Q: The target is the protein NATD1: MAQAAQINVLDISTRLRVEHDKKRRQFSIRLNGSHDKAVLLYEYVGKKTVDLQHTEVPEAYRGREIAKHLAKAAMDFVVEEDLKAHLTCWYIQKFVKENPHPQYLERILH

The starting design is a 76-residue minibinder: QSEWYKIKRKYYKKFYKMIEKAKSVEEVEKVYKFVEKLINKANLSKERKDIIIYYIRYDAYFKKDDILEELEKKNQ

Backbone model:
Amino acid sequence: MAQAAQINVLDISTRLRVEHDKKRRQFSIRLNGSHDKAVLLYEYVGKKTVDLQHTEVPEAYRGREIAKHLAKAAMDFVVEEDLKAHLTCWYIQKFVKENPHPQYLERILH
Amino acid sequence: QSEWYKIKRKYYKKFYKMIEKAKSVEEVEKVYKFVEKLINKANLSKERKDIIIYYIRYDAYFKKDDILEELEKKNQ
């Protein structure tokens, strides 16, 4: 089985690396050799509480495929760091509805 | 910061509830224009109005894409 070759050829999800800058409170994916960037921005609104506020993907890269990697990374961070989260951004609310893992749901503040 | 946060979240929640029900790109645009008008009439600085409008524009963009994808699925 050519599993390594499958990963190296046209597997967009494997080629996307989500970077997390804790000082800037953003998740990002560099696109087109770092000329373009998709971001998800958050803020701390309490000691153990974040607000996931904004998701931005350049128009040329339309879509849910890139943004869902940002949303997943953000929710995984919330779970891993034992945080609670407000979901201000519409996209991440939709992401959680489509991926209703109990670990995510128990962290969400309304 | 707490007051500003609450104001932002109030508009985001209002916009979210309205676009969740939208069934067409045209409905999303009408909702966007309606909420934009409310924000522009609010007693907020231009900078703060621009921030809220910028964020809801992206939410509208994502919802429109979602609607268009659903229509393409129905045609297949």

What does the site look like?

A: The target's strands carry Leu41, Glu43, Val45, Asp51, Gln53 through Glu56, and His86. A loop supplies Thr88 and Cys89, and helices add Gly63, Arg64, Ala67, Trp90, Tyr91, Gln93, Lys94 and Glu98. All structures and outcomes here come from comparing computed models, not from measurement. The starting design, our first baseline, has no reliable placement on the target.

Q: What comes of changing the binder's arginine 9 to phenylalanine and aspartate 59 to tyrosine?

A: The mutant ranks lower and is dropped. Aromatic rings replace charges, but neither design docks convincingly, so contacts cannot explain it.

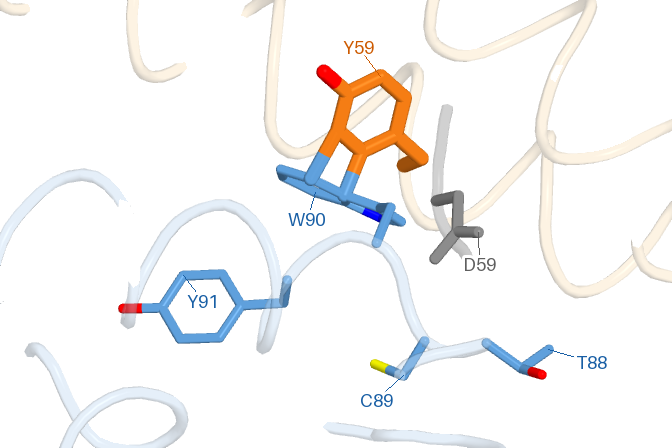
Aspartate 59 to tyrosine, with the old side chain gray, the new one orange, and target Thr88 through Tyr91 blue. Each close-up shows one of several predicted models, with close polar atoms joined by dashes; only those that persist from model to model count as bonds in the text.

Q: And tyrosine 54 to histidine with tyrosine 58 to glutamate?

A: It ranks about level, so the baseline stays. The new histidine hydrogen-bonds to target Glu56 and the glutamate pairs with target Arg62, without evident benefit.

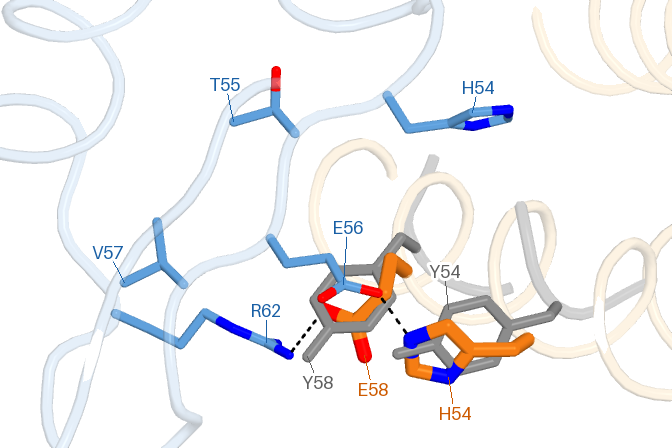
Tyrosine 54 to histidine and tyrosine 58 to glutamate, near target Glu56 and Arg62.

Q: What about tyrosine 16 to isoleucine and phenylalanine 62 to histidine?

A: This ranks higher and becomes the baseline, now with a defined pose. Ile16, on the binder's first helix, rests against target Thr88, Cys89, Trp90 and Gln93. His62, on its third, touches target Val57 and Trp90 and hydrogen-bonds to the Thr55 backbone. Either change could be responsible.

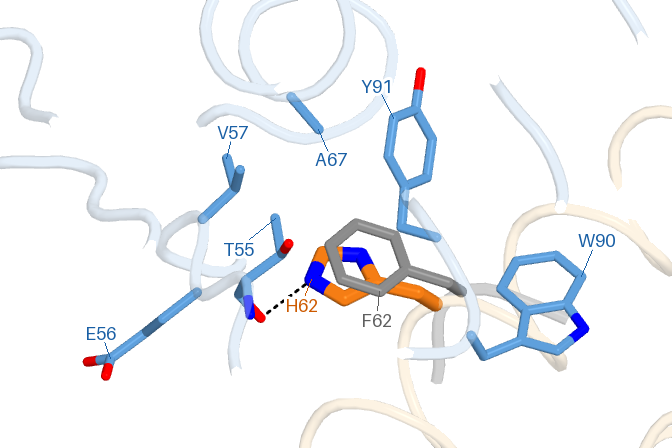
Phenylalanine 62 to histidine, among target Thr55, Val57 and Trp90.

Q: Lysine 8 to tyrosine, tyrosine 58 to asparagine and lysine 63 to tryptophan?

A: Far lower, and the pose becomes uncertain. In the baseline, Lys8 forms a salt bridge with target Glu43, Tyr58 lies against target His54 and Glu56, and Lys63 meets target Trp90. Losing the charge pair or the ring's packing may matter.

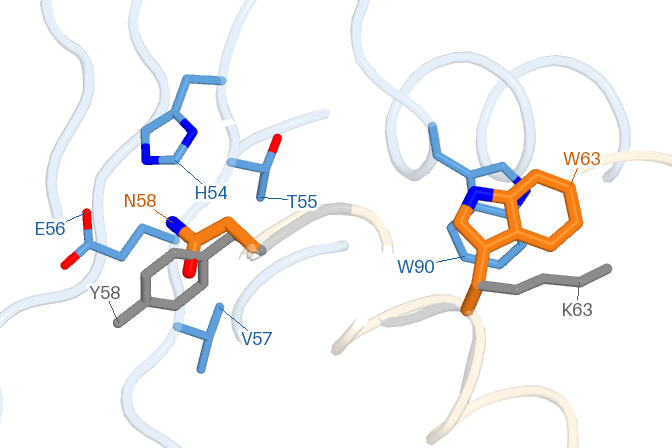
Tyrosine 58 to asparagine and lysine 63 to tryptophan, overlaid on the earlier pose near target His54, Glu56 and Trp90.

Q: How about tyrosine 55 to threonine, tyrosine 58 to glutamine and aspartate 65 to phenylalanine?

A: That also ranks far lower, with no dependable placement. It removes both rings that lay against target His54, plus a salt bridge to target Arg62.

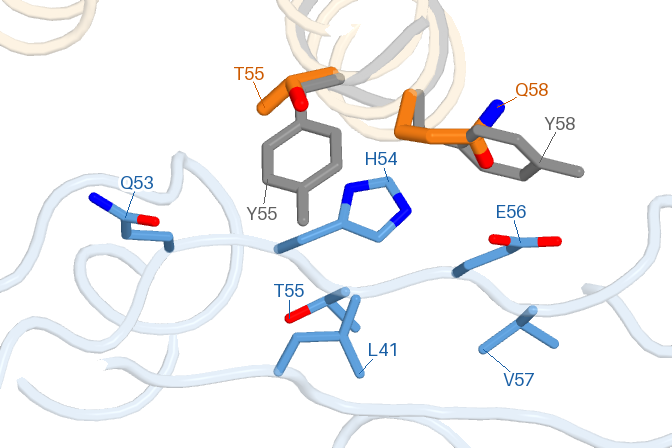
Tyrosine 55 to threonine and tyrosine 58 to glutamine, overlaid on the earlier pose near target Gln53, His54 and Glu56.

Q: Tyrosine 55 to phenylalanine with tyrosine 58 to serine?

A: Again far lower, with docking unresolved. Phenylalanine keeps a ring, while serine gives up the side chain that hydrogen-bonded to target Glu56, but their effects cannot be separated.

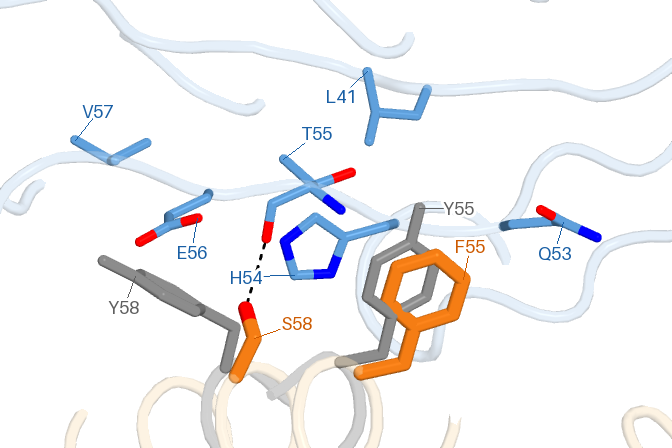
Tyrosine 55 to phenylalanine and tyrosine 58 to serine, beside target Leu41, His54 and Glu56.

Q: What of glutamine 1 to serine, tyrosine 5 to tryptophan and arginine 9 to threonine?

A: The mutant ranks far lower and has no clear pose. Binder Gln1 only grazed target Val45, but Tyr5 hydrogen-bonded to target Asp51 and Arg9 to target His86. Those bonds plausibly help position the first helix.

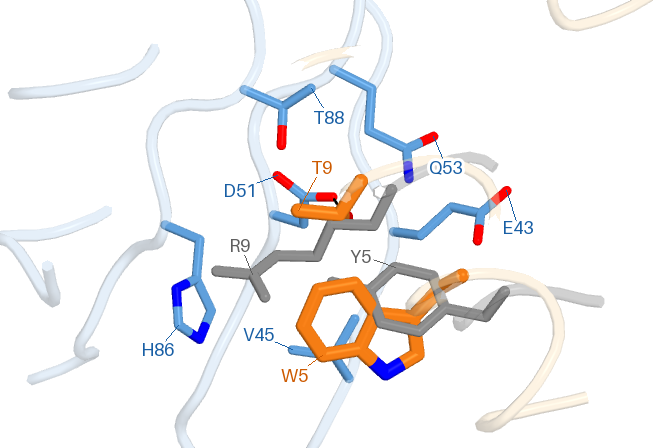
Tyrosine 5 to tryptophan and arginine 9 to threonine, near target Val45, Asp51 and His86.

Q: Tyrosine 54 to arginine and aspartate 65 to glutamine?

A: Lower, with the placement in doubt. The tyrosine's hydrogen bond to target Glu56 is gone, and neutral glutamine cannot keep the salt bridge to target Arg62.

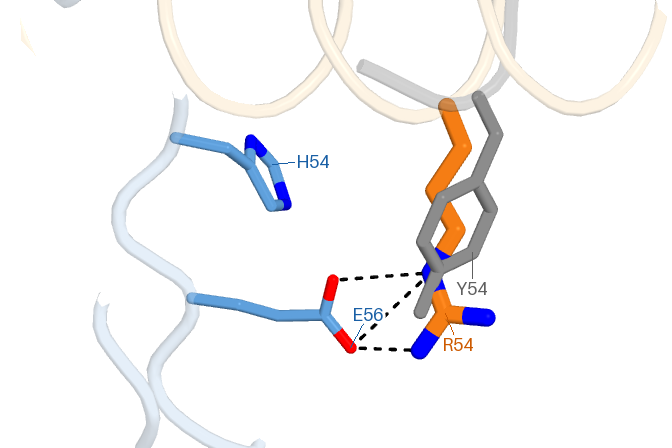
Tyrosine 54 to arginine, beside target His54 and Glu56.

Q: Lysine 13 to arginine and tyrosine 58 to lysine?

A: This ranks lower and lacks a trustworthy pose. Binder Lys13 hardly reached target Thr88, so losing the ring against target His54 and Glu56 seems the likelier cause.

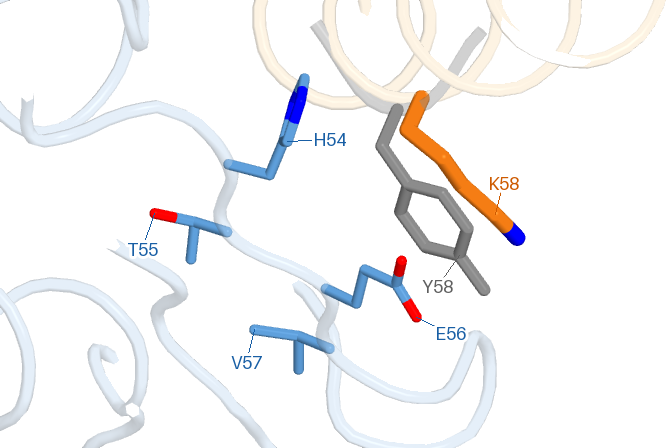
Tyrosine 58 to lysine, along target His54 through Val57.

Q: What about tyrosine 11 to phenylalanine, tyrosine 54 to arginine and histidine 62 to phenylalanine?

A: It ranks far higher, and all three carry forward. The restored Phe62 nestles among target Thr55, Val57, Gly63, Ala67, Trp90 and Tyr91, a largely nonpolar pocket that probably suits it better than histidine. Binder Arg54 forms a salt bridge with target Glu56, which loses its hydrogen bond from binder Tyr58. Position 11 makes no lasting contact either way. Both Arg54 and Phe62 appeared in designs without a clear pose, so context seems to matter.

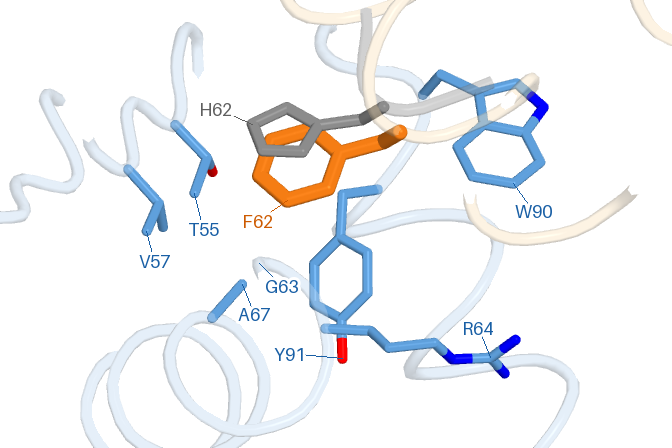
Histidine 62 to phenylalanine, among target Thr55, Ala67, Trp90 and Tyr91.

Q: Tyrosine 58 to histidine and aspartate 66 to glutamate?

A: Far lower, though both look mild. Histidine keeps the tyrosine's neighbors. The longer glutamate still pairs with target Lys94 but no longer with Arg64, and binder Lys8 loses target Glu43. The spacing of charges may be important.

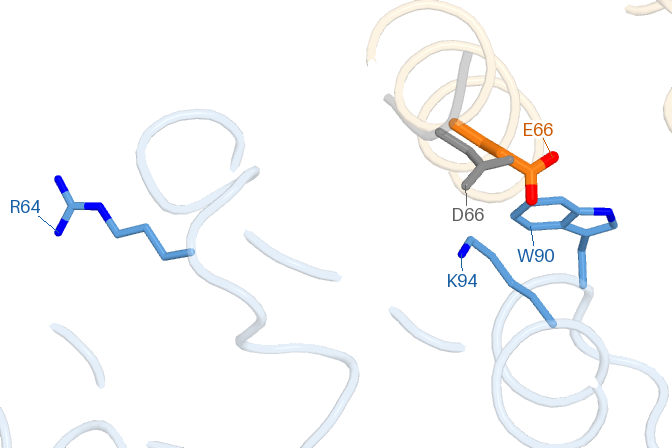
Aspartate 66 to glutamate, near target Arg64, Trp90 and Lys94.

Q: And lysine 13 to leucine with lysine 63 to arginine?

A: The pair ranks far higher and joins the baseline. Leu13 packs against target Thr88, where lysine had no stable contact, and binder Ile16 regains target Thr88 and Cys89. Arg63 leans on target Trp90 as lysine did. Fuller nonpolar cover of the loop may explain the gain, though neither change is tested alone.

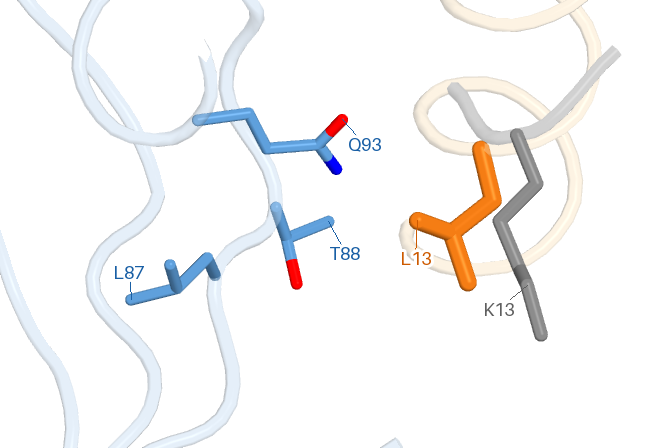
Lysine 13 to leucine, near target Leu87, Thr88 and Gln93.

Q: Tyrosine 12 to leucine, glutamate 20 to asparagine and tyrosine 55 to phenylalanine?

A: Higher, making this the baseline. Leu12 retains the contact with target Thr88, and Asn20 the hydrogen bond to target Trp90. Phe55 stays on target His54 and trades Gln53 for Leu41, a natural partner for a ring without a hydroxyl. Binder Lys8 now hydrogen-bonds to that Gln53. The credit belongs to the set.

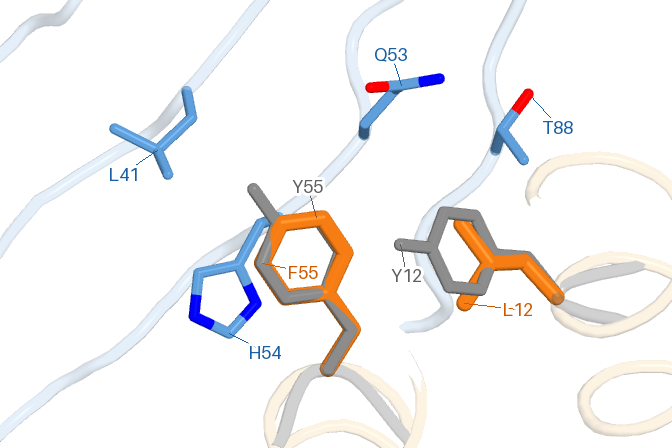
Tyrosine 55 to phenylalanine and tyrosine 12 to leucine, with target Leu41, Gln53, His54 and Thr88.

Q: How do aspartate 59 to tryptophan, phenylalanine 62 to isoleucine and arginine 63 to isoleucine fare?

A: They rank far lower. Trp59 reaches more target residues but gives up aspartate's hydrogen bond to the target's Trp90 backbone. Ile62 touches only that tryptophan, apparently underfilling the pocket, and Ile63 still meets it too. Binder Ile16 also loses most of its packing.

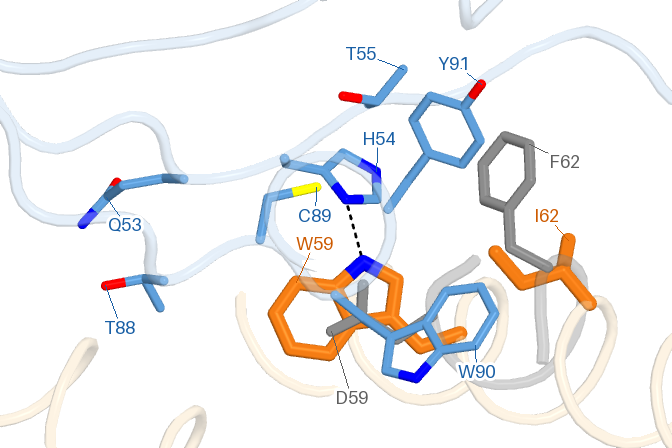
Aspartate 59 to tryptophan and phenylalanine 62 to isoleucine, near target His54, Trp90 and Tyr91.

Q: Aspartate 59 to glutamate with arginine 63 to valine?

A: Far lower as well. Glu59 keeps the backbone bond and adds one to target His54, while Val63 still touches target Trp90. However, position 59 leaves target Cys89, and binder Ile16 leaves both Cys89 and Thr88. The longer acid may disturb the fit against this loop, or losing Arg63, as in the previous mutant, may be costly.

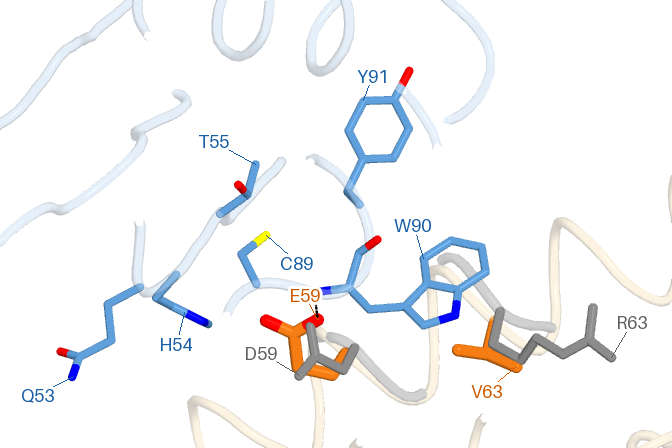
Aspartate 59 to glutamate and arginine 63 to valine, near target His54, Cys89 and Trp90.

Q: Isoleucine 16 to tyrosine, arginine 54 to phenylalanine and phenylalanine 55 to tyrosine?

A: This mutant ranks far lower. Tyr16 hydrogen-bonds to target Gln93 but loses Thr88 and Cys89, perhaps being too bulky to lie against them. Phe54 cannot form the salt bridge to target Glu56, and Tyr55 loses target Leu41.

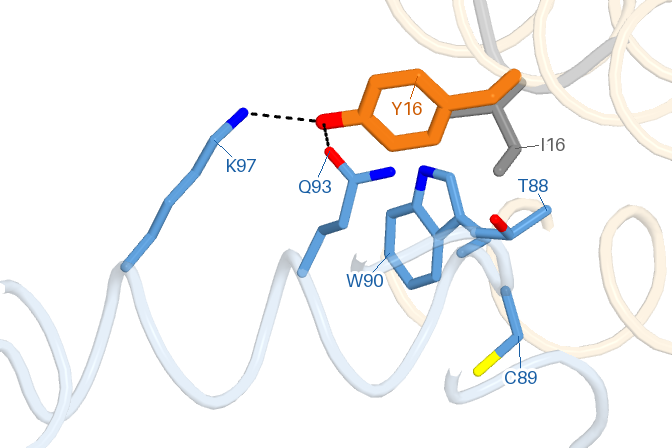
Isoleucine 16 to tyrosine, beside target Thr88, Cys89, Trp90 and Gln93.

Q: Lysine for leucine and serine for tyrosine: leucine 12 to lysine with tyrosine 58 to serine?

A: The ranking is essentially unchanged, and the baseline stands. Lys12 hydrogen-bonds to the target backbone at Gln53 and Thr88, and Ser58 at Thr55. These bonds may offset the lost ring packing and the broken salt bridge between binder Arg9 and target Asp51. In this setting, Tyr58 is replaceable.

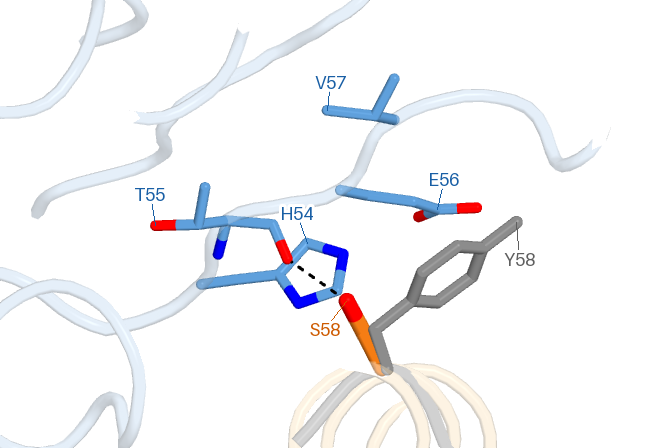
Tyrosine 58 to serine, along target His54 through Val57.

Q: Which design is best overall?

A: The baseline that gained Leu12, Asn20 and Phe55, and also carries Phe11, Leu13, Ile16, Arg54 and Arg63. It ranks far higher than the start, with a confidently predicted interface.

Its sequence is: QSEWYKIKRKFLLKFIKMINKAKSVEEVEKVYKFVEKLINKANLSKERKDIIIRFIRYDAYFRKDDILEELEKKNQ

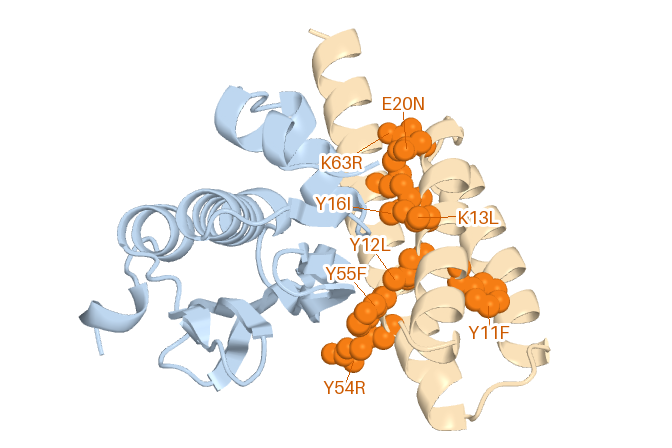
The final complex, with the target pale blue, the binder pale orange, and side chains that differ from the start as orange spheres.

Q: So what does this target want from a binder?

A: The predictions favor surrounding target Trp90 and the loop before it: aliphatic side chains at binder positions 12, 13 and 16, a short aspartate at 59, phenylalanine in the pocket at 62, and arginine at 63. Along the target's strands, they favor Phe55 against target Leu41 and His54, with polar partners nearby: Arg54 for target Glu56, Lys8 for target Glu43, and Tyr5 and Arg9 for target Asp51 and His86. Binder acids at 65, 66 and 69 complement target Arg64 and Lys94.

The predictions disfavor large rings at binder positions 16 and 59, longer acids at 59 and 66, and a smaller side chain at 62. Replacing Tyr58 usually accompanies a lower rank too. Since these changes came in groups, each preference remains an inference.